# Designing a minibinder against a TatD-related DNase

Our target was a TatD-related DNase from Alveolata. Its binding site consisted almost entirely of loops, where aromatic and methionine side chains lay among charged ones.

The target sequence: MAFIDIAVNLTDPMYQGIYHDKQRHEADLQRVLERAKAAGVHKMIVTGGSLEDSQKAIDLCREYDPSGGVLYCTVGVHPTRCNDFIDKAETPEAHLRALRELVEGNRDRVVAIGEIGLDFEREMFCVADTQKRFFEAHLDLVDALELPMFLHMRAAADAFCDILSRNRQKWERVGGVSHSFTGTAEELQKVIDLGLCIGLNGCSLKTDENLDVAAQVPEHLVMLETDAPWCDIRPTHASSSFVKTDIDCVKKPEKWEPARQVKGRNEPCNMVQVAEAVFGVRAARGRTTHDFNAFCNTVVSNTLRLFTKLKA

The starting minibinder, 69 residues long: MKDYSDEEFEKLLEKLVKEFPEGLNSYREIRDQVWKYFYKKGSRNPKELDFYVKRFAKLYDAYEEKKDQ

The two are predicted to dock like this:
């Protein structure tokens, strides 16, 4: 079984064994990647969330996948980090130029402009007006660089869709994915009406309402992700009853062992659980006539259709 | 910078232990919750909020060390 994980946060300190600024075990990212490969996760997109983080994602791809073909990444500024355009550059235009240059120098690894968008649940990090300003500014990069969008949306569907509609000519040729979708059925309809793909992970599958929404995504728009190290499917989540694959975890980081996972630190190898949950919910609700393997192959096809650079 | 009492941080700990019974391993998750809590109480200075994060993380780590003994 083959998977593509569209969203991994491999730059997170937990993959270096650092939890809450304390070293709790040895760095084990290489082992995490080996488990992912053994579980059929053949390609992964490492999420960049700022200029600095995007550079780290590129560096990680080159260090851990030097021959290429497995690790790819995004370049962009997350809505919660958009003060960087003001605080970390002489002008916002200079920051945009730096992002563009980073992509242009690394087109072999960069497959999307992202993570970009709006998060109105996190205005404590960056006020909505600044988020809107710089989400819209990123669409100039999408247009110029001809890469799909890797999108974040929380509690902001009207503003999100307004900005994308007003700028449709800048992105319609390349498309995008609404990554880690956790919204309502109404929000889903607005997003898919724009023609966007929908990324589903364990955070998309916590409640019965989440499950109903996940089942409503048109099959040709479904993409799968772990959002590792976050969004692990937990026994209390509505999705857990559809998961068939068990994970062998130690309960605390200090108990780390080379061959076991750490509870609460999700890994790309757990894509099989996400696939099982999404397929199981959709099958139970009559939203697919295909078997599990055919469903997974369709999802890979959807992913390759959007992220065309992954086909190499 | 407002100097919140230990009781305020214990109140936050009780809230988060109930809300996240399987725990908060990542610094990002801790930071999100602490910022959300103190921002709601009126804090607006990022350095002040990140100071509260470091203070809370120590309390949370101590809780986690005792929990499974």
């Amino acid at each position: 079984m083959a998977f593509i994980d569209i969203a991994v946060n491999l730059t997170d300190p937990m993959y270096q064994g650092i939890y809450h600024d304390k070293q709790r075990h040895e760095a084990d990212l290489q082992r995490v990647l080996e488990r992912a490969k053994a579980a059929g996760v053949h390609k992964m997109i490492v999420t960049g969330g700022s200029l600095e983080d995007s550079q780290k994602a590129i560096d990680l791809c080159r260090e851990y996948d030097p021959s290429g073909g497995v690790l790819y990444c995004t370049v962009g500024v997350h809505p919660t980090r958009c003060n960087d355009f003001i605080d970390k550059a002489e002008t916002p235009e200079a920051h945009l130029r730096a992002l563009r240059e980073l992509v242009e120098g690394n087109r072999d690894r960069v497959v999307a402009i992202g993570e970009i968008g709006l998060d109105f649940e996190r205005e404590m990090f960056c006020v909505a007006d600044t988020q809107k300003r710089f989400f819209e500014a990123h669409l100039d990069l999408v247009d110029a660089l001809e890469l799909p969008m890797f999108l974040h949306m929380r509690a902001a569907a009207d503003a999100f869709c307004d900005i994308l509609s007003r700028n449709r000519q800048k992105w319609e040729r390349v498309g995008g994915v609404s990554h880690s979708f956790t919204g309502t059925a109404e929000e889903l309809q607005k997003v898919i009406d724009l023609g966007l793909c929908i990324g589903l992970n364990g955070c998309s599958l916590k409640t019965d309402e989440n499950l109903d929404v996940a089942a409503q995504v048109p099959e040709h728009l479904v993409m799968l992700e772990t959002d590792a190290p976050w969004c692990d499917i937990r026994p209390t989540h509505a999705s857990s009853s559809f998961v068939k694959t068990d994970i062998d975890c130690v309960k605390k980081p200090e108990k780390w062992e080379p061959a076991r996972q750490v509870k609460g630190r999700n890994e790309p190898c757990n894509m099989v659980q996400v696939a099982e949950a999404v397929f199981g919910v959709r099958a139970a609700r009559g939203r697919t006539t295909h078997d599990f393997n055919a469903f997974c192959n369709t999802v890979v096809s959807n992913t390759l259709r959007l992220f065309t650079k992954l086909k190499a | 910078m407002k100097d919140y009492s230990d009781e305020e941080f214990e109140k936050l700990l009780e809230k988060l232990v109930k809300e996240f019974p399987e725990g908060l391993n990542s610094y990002r998750e801790i930071r999100d919750q602490v910022w959300k809590y103190f921002y709601k109480k009126g804090s607006r200075n990022p350095k002040e909020l990140d100071f509260y994060v470091k203070r809370f993380a120590k309390l949370y780590d101590a809780y986690e060390e005792k929990k499974d003994q």

Each variant was built from the best design so far, which I'll call the template, and compared with it. Every structure and outcome here was a computed view of the interface, not a laboratory measurement.

## Serine 26 to threonine

Introducing serine 26 to threonine into a binder loop left the predicted affinity about unchanged. Serine had rested against the target's Met14 and hydrogen-bonded to Trp230. Threonine, one methyl group larger, touched both without that bond, so added packing may have offset the loss. The template kept serine.

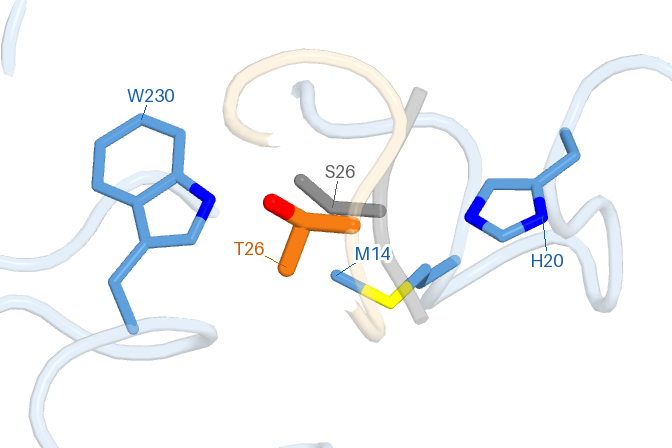
Serine 26 to threonine, with the old side chain gray, the new one orange, and target residues Met14, His20 and Trp230 blue. Here and below, any dashes link polar atoms that lie close in one sampled model; the discussion ignores those that don't recur across predictions.

## Aspartate 61 to tyrosine

Benchmarked against the template, the aspartate 61 to tyrosine variant ranked lower for predicted binding. From the binder's third helix, aspartate had formed a hydrogen bond to the target's His20 and a salt bridge with Arg24. The variant could not be placed reliably, but a bulky, neutral ring presumably made a poor substitute for that charge.

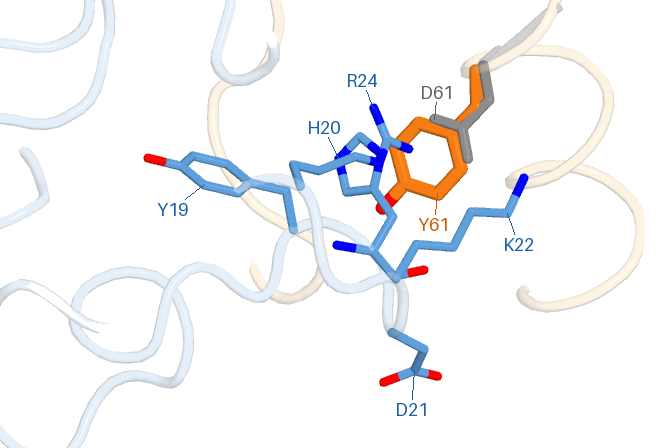
Aspartate 61 to tyrosine, overlaid on the template's pose near target residues His20 and Arg24.

## Aspartate 68 to serine

The short version for aspartate 68 to serine: weaker predicted binding. This loop residue near the binder's end had leaned on the target's Lys252. The variant's position was uncertain, so I can only suggest that a negative charge beside the lysine had helped.

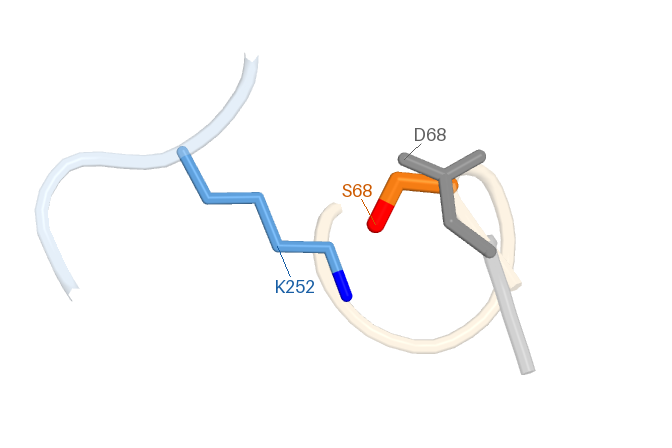
Aspartate 68 to serine, beside the target's Lys252.

## Tyrosine 39 to glutamate

The tyrosine 39 to glutamate variant was predicted to engage the target far less strongly than the template did. Tyrosine, on the binder's second helix, had lain against the target's Met124. No dependable arrangement emerged with glutamate, whose charge probably suited that greasy methionine much less than an aromatic ring had.

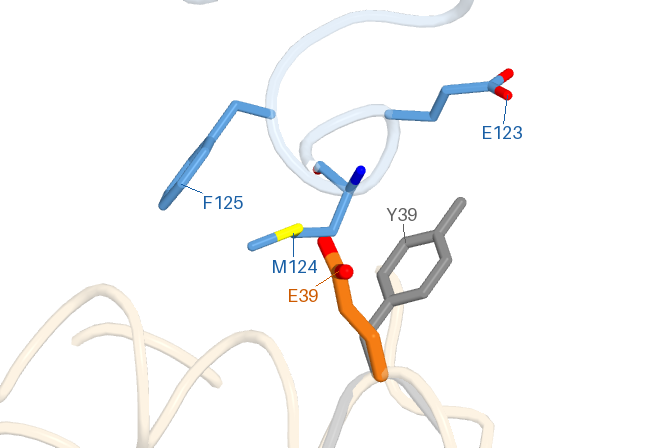
Tyrosine 39 to glutamate, overlaid on the template's pose near target residues Glu123, Met124 and Phe125.

## Aspartate 68 to glutamine

Once aspartate 68 to glutamine was introduced, the modelled interaction weakened sharply. Aspartate's contact with the target's Lys252 gave way to a complex too uncertain to interpret. Two neutral replacements of different lengths had now lost ground, which pointed to charge as the useful feature.

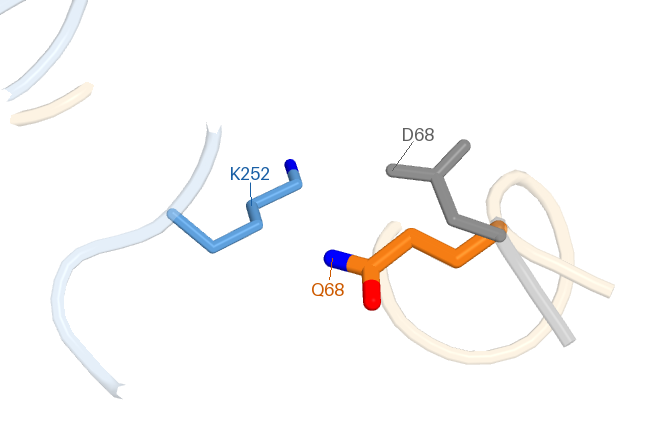
Aspartate 68 to glutamine, beside the target's Lys252.

## Glutamate 22 to aspartate

Changing glutamate 22 to aspartate in a binder loop increased the predicted affinity. Glutamate had packed against the target's Arg234 and formed a salt bridge with it. Aspartate kept only the packing in this structure, and the binder's Tyr27 lost contact with the target's Asp21. The shorter acid may have fitted the loop better, though the contacts did not explain the gain. This variant became the template.

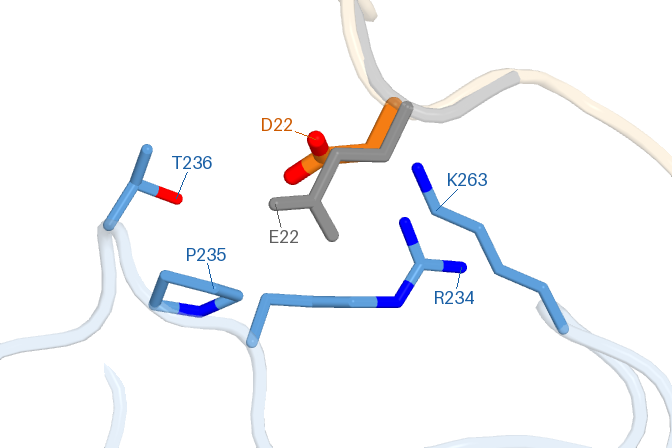
Glutamate 22 to aspartate, with target residues Arg234, Pro235 and Thr236.

## Aspartate 32 to threonine

Set against the new template, the aspartate 32 to threonine variant ranked about equally for predicted binding. On the second helix, a salt bridge to the target's Arg122 gave way to glancing contacts with Arg122, Met124 and Phe125. The bridge therefore seemed dispensable, but the template stayed as it was.

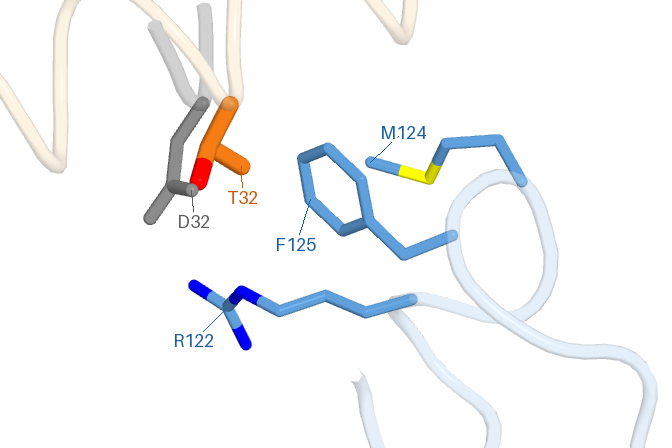
Aspartate 32 to threonine, with target residues Arg122, Met124 and Phe125.

## Tyrosine 27 to leucine

In brief, for tyrosine 27 to leucine: worse expected binding. Both side chains reached from the second helix to the target's His20. Leucine may have covered the histidine less well than a flat ring, although the contacts showed no clear difference. The variant was set aside.

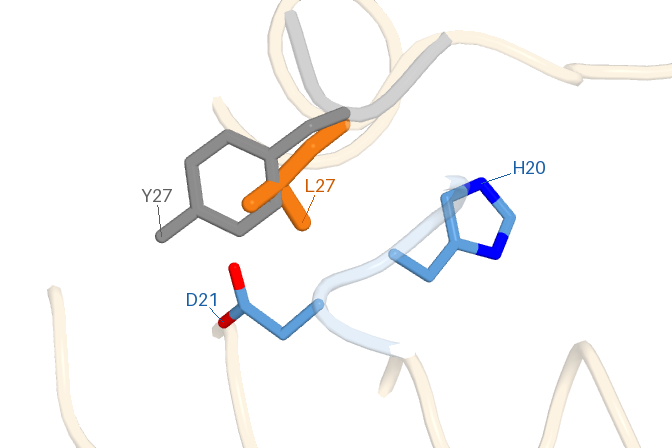
Tyrosine 27 to leucine, with target residues His20 and Asp21.

## Tyrosine 27 to leucine with aspartate 32 to threonine

The variant combining tyrosine 27 to leucine with aspartate 32 to threonine was predicted to engage the target more strongly than the template did. Leucine still met the target's His20, and threonine again traded the Arg122 salt bridge for light contacts.

Remember that, separately, one substitution had been unfavorable and the other neutral. Nothing in the contacts accounted for their joint benefit, and adding up the single results would have misled us. Both were carried forward.

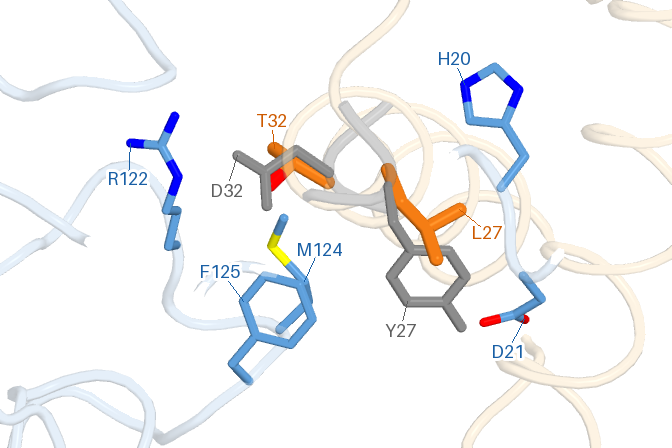
Tyrosine 27 to leucine and aspartate 32 to threonine, with target residues His20, Arg122, Met124 and Phe125.

## Alanine 57 to valine

Once alanine 57 to valine was introduced, the computed interaction strengthened. Alanine, on the third helix, had only grazed the target's His20, whereas valine settled against it, plausibly filling a gap with its two extra carbons. The binder's Asp61 also gained a salt bridge to the target's Lys22. Valine joined the template.

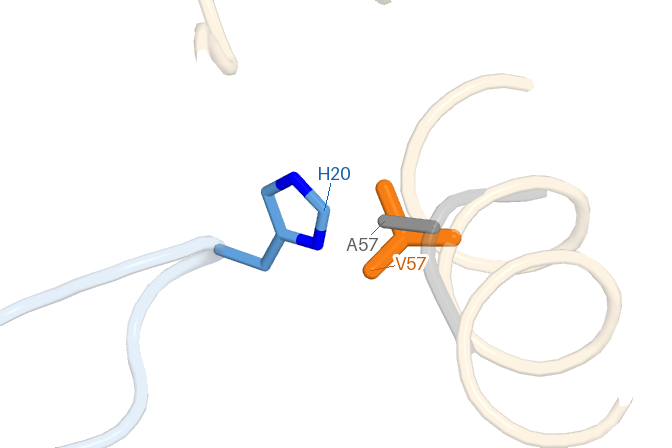
Alanine 57 to valine, beside the target's His20.

## Asparagine 25 to isoleucine

Introducing asparagine 25 to isoleucine raised the binder's predicted affinity. In the template, this loop asparagine had touched the target's Tyr19 and hydrogen-bonded to the backbone of Lys263. Isoleucine gave up both, retaining the bond from its own backbone to His20.

Its neighbors changed partners too. The binder's Leu24 picked up the target's Tyr19 and switched its backbone hydrogen bond from His20 to Arg234. The binder's Ser26 lost its bond to the target's Trp230, and binder Asp22 lost a salt bridge it had by then formed with Arg234. The benefit may thus have come from the whole loop resettling. Isoleucine was kept.

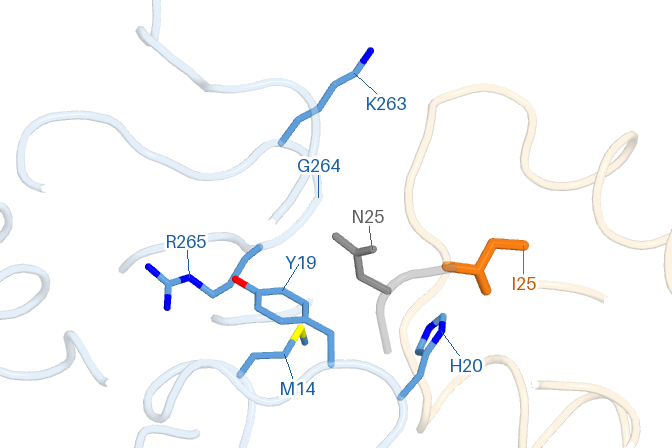
Asparagine 25 to isoleucine, with target residues Tyr19, His20 and Lys263.

## Isoleucine 30 to arginine with tyrosine 39 to arginine

Compared with the template, the variant pairing isoleucine 30 to arginine with tyrosine 39 to arginine ranked far lower for predicted binding. These second-helix residues had rested on the target's His20 and Met124, respectively, and the variant had no trustworthy placement. Long, charged chains probably disrupted that packing, but neither substitution could be blamed individually.

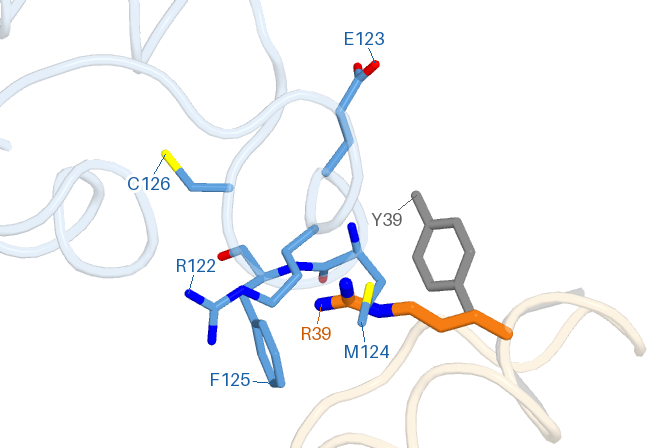
Tyrosine 39 to arginine, overlaid on the template's pose near target residues Arg122, Met124 and Phe125.

## Threonine 32 to leucine

The short version for threonine 32 to leucine: likely no change in predicted binding. Threonine by now sat against the target's Arg122, and leucine did the same. Extra hydrophobic bulk apparently bought nothing, so threonine stayed.

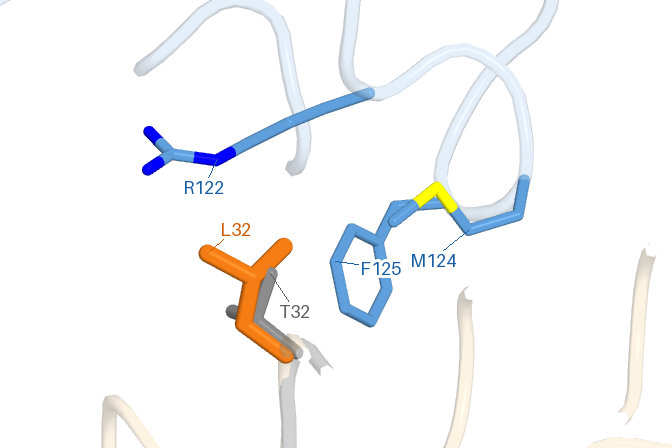
Threonine 32 to leucine, with target residues Arg122, Met124 and Phe125.

## Leucine 27 to glutamine

The leucine 27 to glutamine variant was expected to engage the target about as strongly as the template did. Polar glutamine lay against the target's His20 just as leucine had, suggesting that this contact did not require a purely hydrophobic partner. Leucine remained.

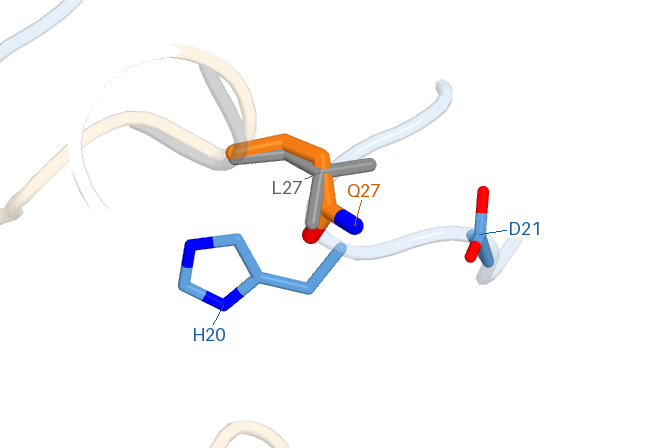
Leucine 27 to glutamine, with target residues His20 and Asp21.

## What this target wanted from a binder

The best design carried five substitutions: glutamate 22 to aspartate, asparagine 25 to isoleucine, tyrosine 27 to leucine, aspartate 32 to threonine and alanine 57 to valine. Its predicted binding was far better than the starting design's, and its interface was modelled with confidence.

Its sequence: MKDYSDEEFEKLLEKLVKEFPDGLISLREIRTQVWKYFYKKGSRNPKELDFYVKRFVKLYDAYEEKKDQ

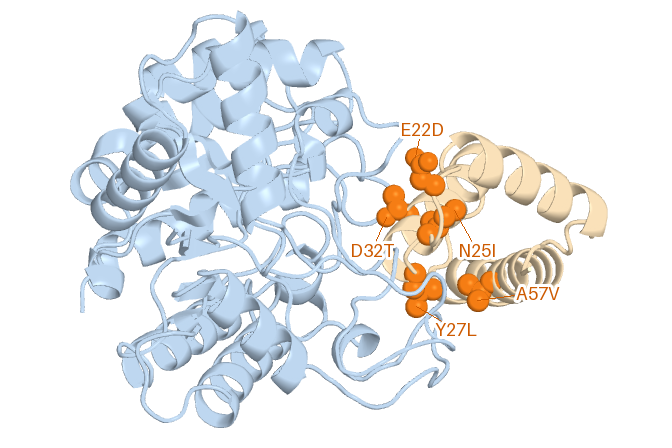
The final complex, with the target pale blue, the binder pale orange, and side chains that differ from the start as orange spheres.

The predictions favored surrounding the target's His20 with the binder's Leu27, Ile30, Val57 and Tyr60, while binder Asp61 hydrogen-bonded to it and paired with the target's Arg24. They also favored aromatic cover for the target's Met124 and Phe125 patch, supplied by the binder's Trp35 and Tyr39. In the binder's loops, they preferred isoleucine at 25, an acid at 68 facing the target's Lys252, and the shorter acid at 22, which ended up hydrogen-bonded to the target's Thr236.

Binder position 32 was tolerant, while leucine at 27 was favored only alongside the change at 32. What the predictions argued against was removing the negative charge at 61 or 68, or putting charge into the packing surfaces, whether as glutamate at 39 or as arginines at 30 and 39 together.